# Design review: a nanobody against a Saprospiraceae RNA polymerase sigma factor

The starting design is a 119-residue nanobody (VHH) that lies against a largely helical surface of its target, an RNA polymerase sigma factor from a Saprospiraceae bacterium. Every binding verdict here is computed from the interface of a predicted structure, and nothing is measured.

Target sequence, possibly a single domain: MEEADIIKGCLSGNQKAYKALVDTYSAYLFAICKRYVIENTLAQDCLQESLIQIINKIHLYEERGKFKSWMGSVTVKKCLDILRKEKRHISAELDKVKEPMNDELISLKLEKEDVMRFLETIPSQYRIAVNMFLVEGYSHKEIGNYLGITESSSRSLVSRARKMVAEAFDNESMKISFLKRNIEDSKLKIIRS

Starting design: QVQLQESGGGLVQAGGSLRLSCAASGSISSFSNIGWYRQAPGKLRELVAAIRKDGSTTYADSVKGRFTISRDNAKNTVYLQMNSLKAEDTAVYYCNAMNLSGGQFNVYWGQGTQVTVSS

Co-folded model of the target and the binder:
């Protein structure tokens, strides 16, 4: 069943369309849940709540060709709501250390796959902020609104989280660096850019 | 395979009350979420109230303080007590149940019951 048929059927309450929605997108949505919530049982709760919310809000979906990312946005918001109910996992103390000056440069140095691989190695409040900014594309204003913190605090969380991910990637890279440095794609990237 | 049957709809004056019932053909304690949606003419279906397996409840902002969802697991029935009804509450009300079974997320709907609130 094509995406357009799934959307139309869900809007009309069609059972085959709901089944197709779940069959087509559950793995994608669950992967989003796991980036925020590492524990499997809570991540499955997030998925269920997200599917319920997607069905409830599908009439608000307006942009053609963006259904998958729209569902992802609904899923992230639901994960954040559930995390709040689990008592302030997203609360953060700001460090005295100044924010790195190269936020855009850090984003350019780390691919989304690198961030995803190391997300389980950082504390939950930093994992949430870096996911929202680097992976989902939320602004610091939006992150601040969802987390109940200032835009400035969101910048600090993301900056610190980027550093933690970069350090984790470098440590992993030291163990397997000879394989990654010899890969043709790394050489091609340097030559062509 | 689960069937849901709504009852208790009808015509009521503004400020009045109705109680909707949703009888399930199987155990309701197995559902992750069960509740009520409504659809007014020319509108899309929207959540009214839901009760989760752990007993926690969710309400649409438009009905908070006026509507109460409850369940009776022994009777396999979910109730929606609707007080202080407004014209804006006029809709077809659908019972809905959701669970994860056999690695699949299943969604079940009743046939709906009409609620009409006269001014």
């Amino acid at each position: 069943m094509e995406e357009a048929d799934i959307i139309k059927g869900c809007l009309s309450g069609n059972q085959k369309a709901y089944k197709a929605l779940v069959d087509t997108y559950s793995a994608y949505l669950f992967a989003i849940c796991k980036r925020y919530v590492i524990e499997n049982t809570l991540a499955q709760d997030c998925l269920q709540e997200s599917l319920i919310q997607i069905i409830n809000k599908i009439h608000l979906y307006e942009e053609r060709g963006k259904f998958k990312s729209w569902m992802g946005s609904v899923t992230v918001k639901k994960c954040l709501d559930i995390l709040r109910k689990e008592k302030r996992h997203i609360s953060a103390e700001l460090d005295k250390v100044k924010e790195p000056m190269n936020d855009e440069l850090i984003s350019l140095k780390l691919e989304k796959e690198d961030v995803m691989r190391f997300l389980e190695t950082i504390p939950s409040q930093y994992r949430i902020a870096v996911n929202m900014f680097l992976v989902e594309g939320y602004s610091h204003k939006e992150i601040g609104n969802y987390l109940g913190i200032t835009e400035s605090s969101s910048r600090s969380l993301v900056s610190r989280a980027r550093k933690m991910v970069a350090e984790a990637f470098d440590n992993e890279s030291m163990k397997i660096s000879f394989l990654k440095r010899n890969i043709e794609d790394s050489k091609l990237k340097i030559i062509r850019s | 395979q689960v069937q849901l049957q709504e009852s208790g709809g009808g015509l009521v004056q503004a400020g009045g009350s109705l109680r909707l019932s949703c009888a399930a053909s199987g155990s309701i304690s197995s559902f992750s979420n069960i509740g009520w949606y409504r659809q007014a003419p020319g509108k899309l279906r929207e959540l009214v109230a839901a009760i989760r397996k752990d007993g926690s409840t969710t309400y649409a902002d438009s009905v908070k303080g006026r509507f109460t969802i409850s369940r009776d697991n022994a009777k396999n029935t979910v109730y929606l007590q609707m007080n202080s009804l407004k014209a804006e509450d006029t809709a077809v009300y659908y019972c809905n149940a959701m669970n994860l079974s056999g690695g699949q997320f299943n969604v079940y709907w009743g046939q709906g019951t009409q609620v009409t609130v006269s001014s």

Residues are numbered sequentially along each chain, without an antibody scheme. The binder's CDR3 rests Met98, Leu100, Phe105 and Val107 on a mostly hydrophobic target patch formed by Tyr18, Val22, Gln48, Leu51, Ile52 and Ile55. CDR1 also meets target Gln48 and Ile52, while Arg52 in CDR2 pairs with target Glu49. The framework takes part too: Tyr37 and Leu47 touch target Asn56, Leu44 reaches target Leu11 and His59, and Trp109 sits against target Tyr18.

## Round 1: Ser32Gln

Ser32, in CDR1, hydrogen-bonds to target Gln48. After Ser32Gln, the predicted affinity for the target is higher, and the swap is carried forward. Glutamine gives up that bond and lies against target Ile52. Its longer side chain probably covers hydrophobic surface that serine cannot reach.

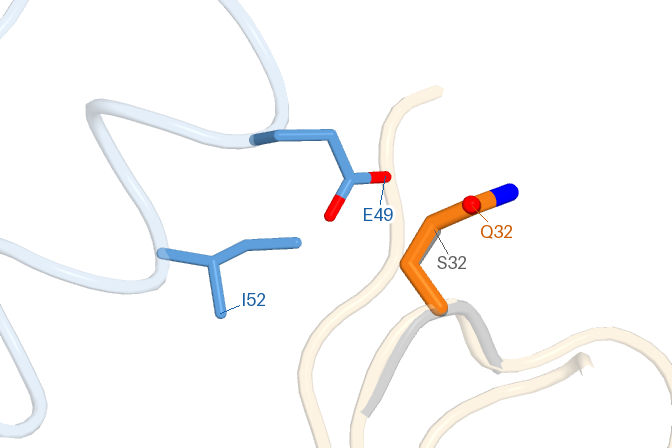
Ser32Gln near target Glu49 and Ile52, with the old binder laid onto the new pose, the old side chain gray, the new one orange and target residues blue. Only one of the repeated predictions is pictured each time, with dashes for its possible hydrogen bonds; some don't hold up in repeat predictions, and the text doesn't count them.

## Round 2: Asn33Asp

The next CDR1 residue, Asn33, rests on target Ile52. With Asn33Asp, the modelled binder appears to bind far less tightly, and the swap is dropped. The variant has no reliable placement on the target, so its contacts cannot be read. Aspartate is nearly the same shape as asparagine, which suggests that the cost lies in burying a negative charge beside a hydrophobic residue.

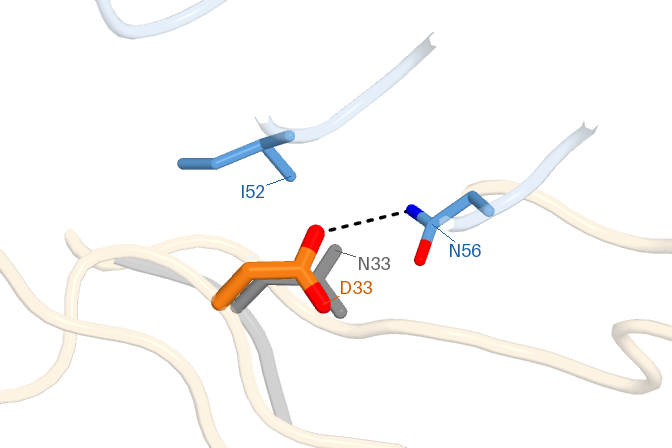
Asn33Asp with target Ile52 and Asn56.

## Round 3: Thr58Glu + Leu100Trp

Thr58 in CDR2 has no consistent target partner, while Leu100 in CDR3 leans on target Gln48. With Thr58Glu + Leu100Trp applied, binding is predicted to be enhanced, and both swaps join the best design so far.

Glu58 forms a salt bridge with target Lys57 and a hydrogen bond to target Gln53. Trp100 spans target Gln48 and Leu51. Elsewhere, binder Phe105 leaves target Leu51, and binder Asn33 gains a hydrogen bond to target Asn56. Charge pairing and the broader ring could each help, but this round cannot separate them.

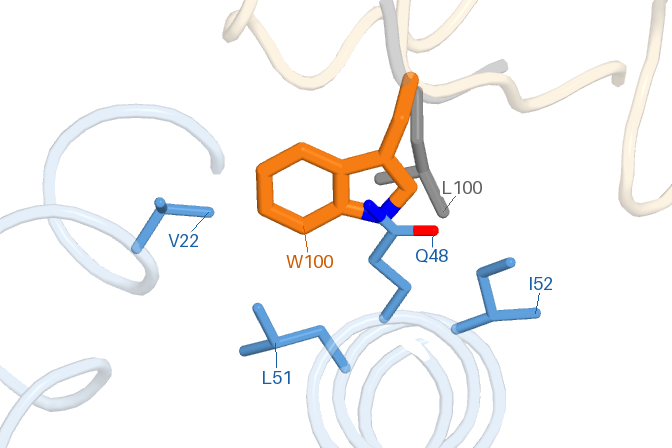
Leu100Trp with target Val22, Gln48, Leu51 and Ile52.

## Round 4: Ala50Gly

Ala50, in CDR2, only grazes target Asn56. The computed outcome of Ala50Gly is no real change in binding, so alanine stays. Glycine makes no lasting contact, and binder Asn33 loses its hydrogen bond to target Asn56. Neither the methyl group nor that bond seems essential.

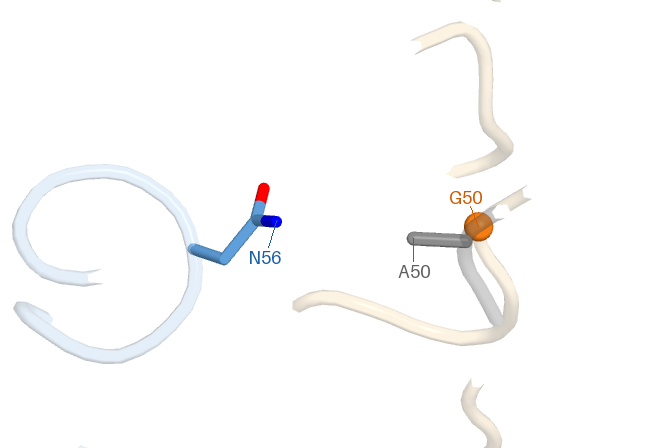
Ala50Gly beside target Asn56.

## Round 5: Arg52Leu + Met98Leu

Binder Arg52 forms a salt bridge with target Glu49 and a hydrogen bond to target Gln53, but also lies near the positive charge of target Lys78. Met98, in CDR3, covers target Ile52 and Ile55. Next to the best design so far, the Arg52Leu + Met98Leu variant is predicted to bind about equally well, and it is set aside.

The pose shifts. Leu52 brushes target Gln53 and Asn56, and Leu98 settles on target Tyr18. Binder Tyr37 moves its hydrogen bond from target Asn56 to Tyr18 and picks up target Ser12 and Gly13. Binder Asn33 and Leu44 come away from target Ile52 and Leu11, respectively. Gains may offset losses here, so it is unclear whether leucine could replace methionine in the original pose.

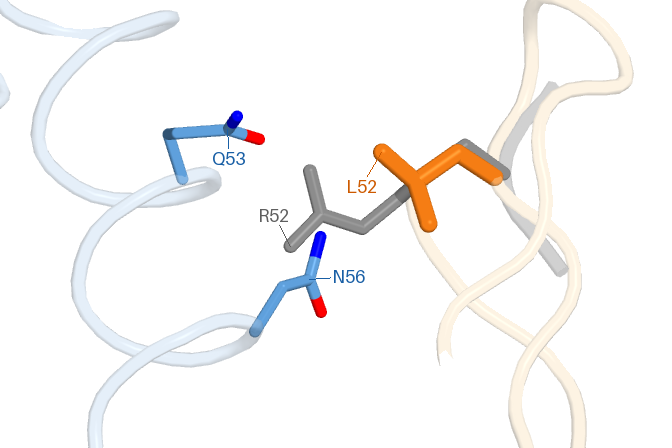
Arg52Leu near target Gln53 and Asn56, with the old binder laid onto the new pose.

## Round 6: Arg52Pro

This swap removes binder Arg52's links to target Glu49 and Gln53 while leaving CDR3 alone. After Arg52Pro, the expected affinity is about the same, and arginine is retained. Proline finds no steady partner, and the bond from binder Asn33 to target Asn56 disappears. Arginine's attraction to target Glu49 may be largely cancelled by repulsion from target Lys78, leaving little to lose.

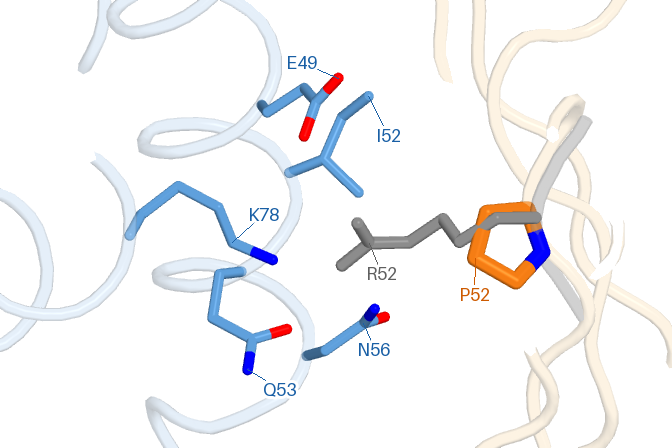
Arg52Pro with target Glu49, Ile52, Gln53, Asn56 and Lys78.

## Round 7: Asp54Glu

Asp54, in CDR2, makes a salt bridge with target Lys85. With Asp54Glu, the binder is predicted to bind about as tightly, and the swap is not adopted. Glutamate keeps the bridge, probably because the flexible lysine can accommodate either length of acid.

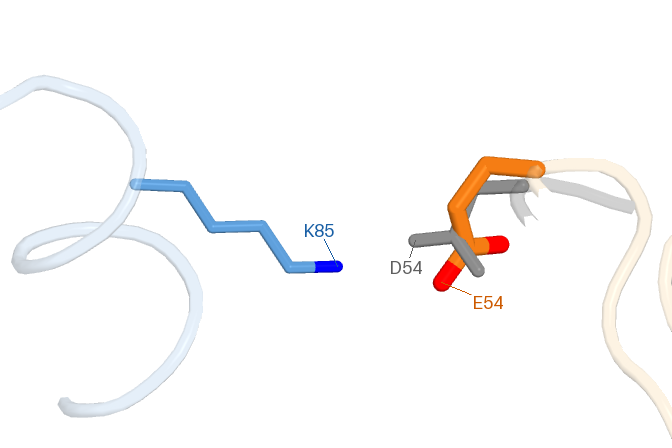
Asp54Glu beside target Lys85.

## Round 8: Phe105Leu

Phe105, in CDR3, lies across target Val22, Ile52 and Ile55. With Phe105Leu applied, modelled binding is enhanced, and this becomes the best design so far. Leucine keeps only the contact with target Val22, but binder Trp100 gains a hydrogen bond to the backbone of target Gln48. A smaller hydrophobic neighbour may give the tryptophan room to seat itself, so the benefit could depend on having that large ring at position 100.

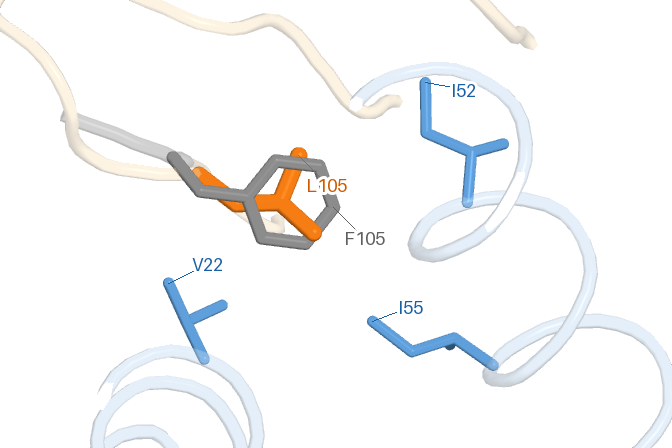
Phe105Leu with target Val22, Ile52 and Ile55.

## Round 9: Tyr108Phe

Tyr108, in CDR3, has no stable contact with the target. The predicted outcome of Tyr108Phe is essentially unchanged binding, and tyrosine stays. Phenylalanine makes no steady contact either, so the hydroxyl likely has no role at the interface.

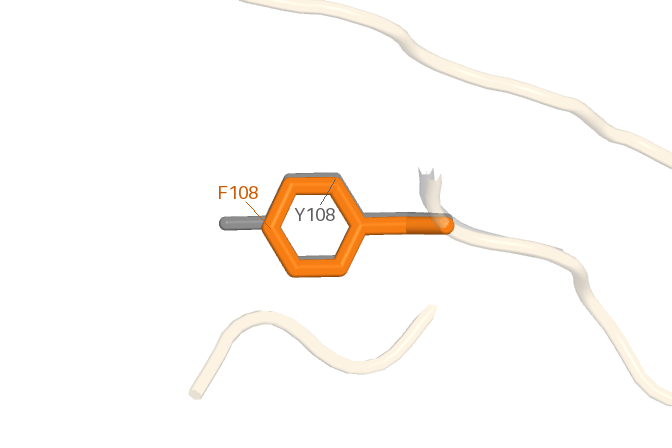
Tyr108Phe, with no target residue close enough to be drawn.

## Round 10: Met98Tyr

Binder Met98 lays its flexible side chain over target Ile52 and Ile55. Next to the best design so far, the Met98Tyr variant is predicted to bind far worse, and it is discarded. Tyrosine touches the same isoleucines, and binder Trp109 gains a hydrogen bond to the backbone of target Gly13, so the contacts do not explain the loss. A rigid ring with a polar tip may fit poorly where methionine can bend.

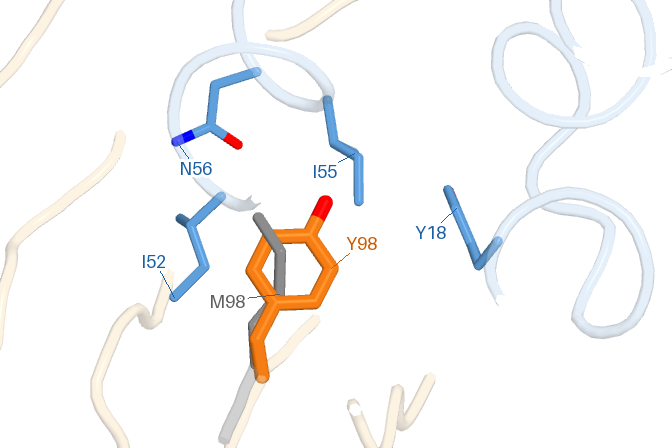
Met98Tyr with target Tyr18, Ile52, Ile55 and Asn56.

## Round 11: Asn33Tyr + Met98Val

Binder Asn33 touches target Ile52 and hydrogen-bonds to target Asn56, while binder Met98 sits on target Ile52 and Ile55. After Asn33Tyr + Met98Val, the computed affinity is much lower, and neither swap is kept.

Tyr33 preserves asparagine's contacts and, along with binder Tyr37, presses against target Asn56. Val98 reaches only target Ile52. Binder Gln32 loses target Ile52, binder Leu47 loses target Asn56, and binder Arg52 loses its bond to target Gln53. The tyrosine may crowd its neighbours, the valine may leave a gap over target Ile55, or both.

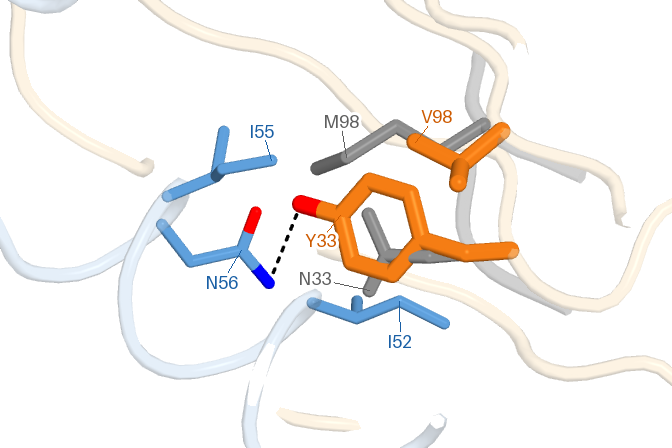
Asn33Tyr + Met98Val with target Ile52, Ile55 and Asn56.

## Round 12: Arg52Ser

A small polar residue replaces binder Arg52, which reaches target Glu49 and Gln53. With Arg52Ser, the modelled binder appears to bind about as tightly, and the swap is left out. Serine holds no steady contact, while binder Leu105 gains one with target Ile52. As with proline, the result suggests that arginine's interactions bring little net benefit.

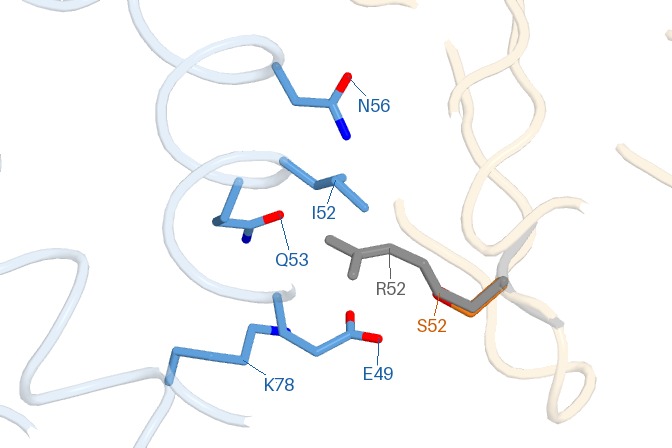
Arg52Ser with target Glu49, Ile52, Gln53, Asn56 and Lys78.

## Round 13: Arg52Ser + Trp100Phe

Binder Arg52 engages target Glu49 and Gln53. Binder Trp100 covers target Val22, Gln48 and Leu51 and hydrogen-bonds to that glutamine's backbone. With Arg52Ser + Trp100Phe applied, binding is expected to be maintained, and the best design so far stands.

Ser52 again has no partner. Phe100 rests on target Gln48, Leu51 and Ile52, and binder Gln32 gains a hydrogen bond to target Gln48. Since Arg52Ser alone changes little, phenylalanine seems an adequate substitute for tryptophan, with the new contacts perhaps making up for the lost backbone bond.

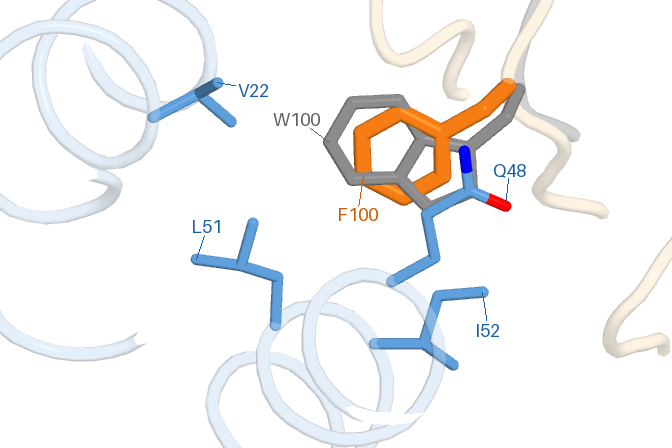
Trp100Phe with target Val22, Gln48, Leu51 and Ile52.

## Round 14: Leu105Asn + Val107Glu

In CDR3, Leu105 touches target Val22, while Val107 lies on target Tyr18 and makes a backbone hydrogen bond to target Gln15. The predicted outcome of Leu105Asn + Val107Glu is a large loss of binding, and the pair is dropped. No dependable pose emerges. Placing an amide and an acid against hydrophobic surface probably costs both packing and hydration, though neither swap can be blamed alone.

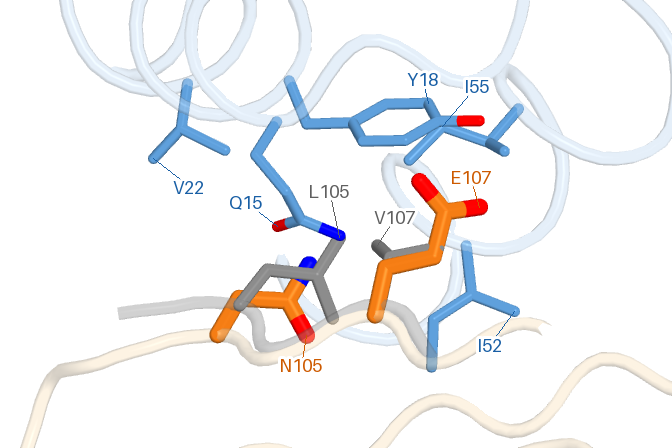
Leu105Asn + Val107Glu laid onto the earlier design's pose, with target Gln15, Tyr18, Val22, Ile52 and Ile55.

## Round 15: Arg52Lys

Binder Arg52 bonds to target Glu49 and Gln53 close to target Lys78, and lysine carries the same charge. Next to the best design so far, the Arg52Lys variant is computed to bind about equally well, so arginine remains. Lysine loses both bonds yet stays near target Lys78, and binder Leu105 gains contact with target Ile52. Keeping the repulsion without the salt bridge costs nothing evident, which suggests that both effects are weak.

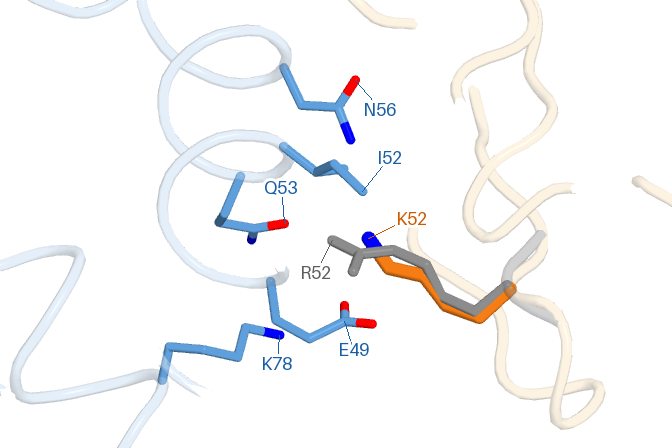
Arg52Lys with target Glu49, Ile52, Gln53, Asn56 and Lys78.

## Round 16: Arg52Phe

Here an aromatic ring replaces binder Arg52 and its polar links to target Glu49 and Gln53. After Arg52Phe, the predicted affinity is about the same, and the swap is not carried forward. The ring only skims target Gln53 and Asn56, and binder Leu105 again picks up target Ile52. The position is probably open enough to accept bulk without gaining from it.

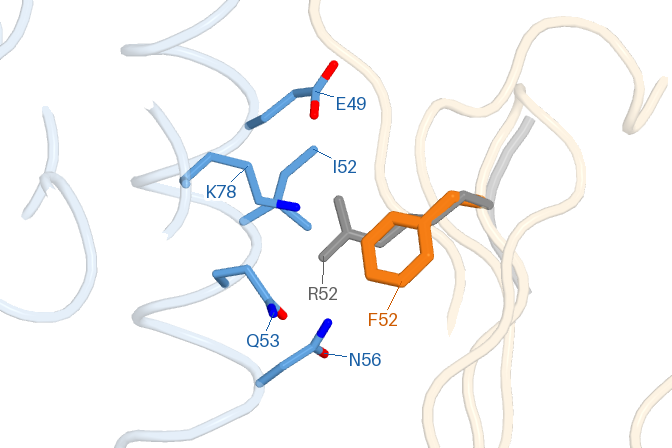
Arg52Phe with target Glu49, Ile52, Gln53, Asn56 and Lys78.

## Round 17: Ala50Ser

Binder Ala50 sits just within reach of target Asn56. With Ala50Ser, the binder is expected to bind about as tightly, and alanine is kept. Serine makes the same glancing contact, and its hydroxyl apparently finds no useful partner on the target.

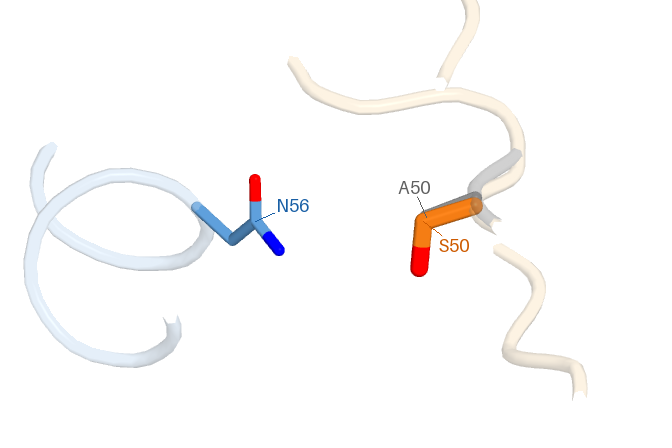
Ala50Ser beside target Asn56.

## The final design

The best design overall comes from round 8 and carries Ser32Gln + Thr58Glu + Leu100Trp + Phe105Leu. It is predicted to bind far better than the starting design, and its interface is modelled with confidence.

Final design: QVQLQESGGGLVQAGGSLRLSCAASGSISSFQNIGWYRQAPGKLRELVAAIRKDGSTEYADSVKGRFTISRDNAKNTVYLQMNSLKAEDTAVYYCNAMNWSGGQLNVYWGQGTQVTVSS

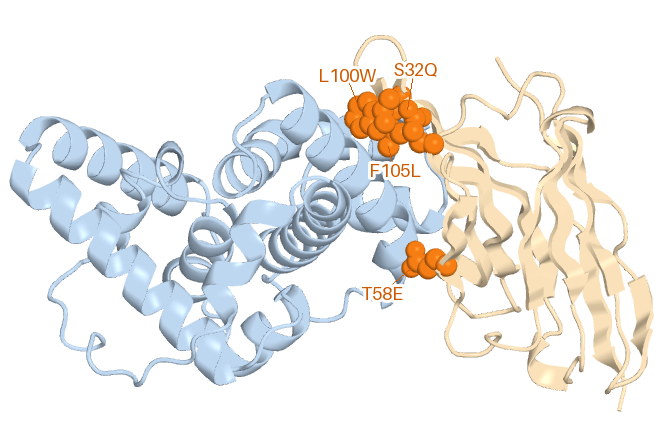
The final complex, with the target pale blue, the binder pale orange and the side chains that differ from the start as orange spheres.

## What this target wants from a binder

The predictions favor well-fitted hydrophobic cover over target Tyr18, Val22, Leu51, Ile52 and Ile55. CDR3 supplies most of it, with flexible methionine at 98, tryptophan or phenylalanine at 100, leucine rather than phenylalanine at 105 alongside Trp100, and valine at 107. In CDR1, the neutral amides Gln32 and Asn33 are favored against target Ile52.

Around that patch, the favored design sets acids opposite the target's lysines. Binder Glu58 faces target Lys57, although its benefit is seen only together with Trp100, and either acid at binder position 54 pairs with target Lys85. Framework residues Tyr37, Leu44, Glu46, Leu47 and Trp109 also touch the target, but their preferences are untested. Binder positions 50, 52 and 108 tolerate every replacement tried without a predicted gain, despite the salt bridge at 52.

The predictions argue against an acid at binder position 33, tyrosine at 98, the combination of Tyr33 and Val98, and making 105 and 107 polar together. They favor keeping the side chains over the hydrophobic patch uncharged and matched in size to the space available.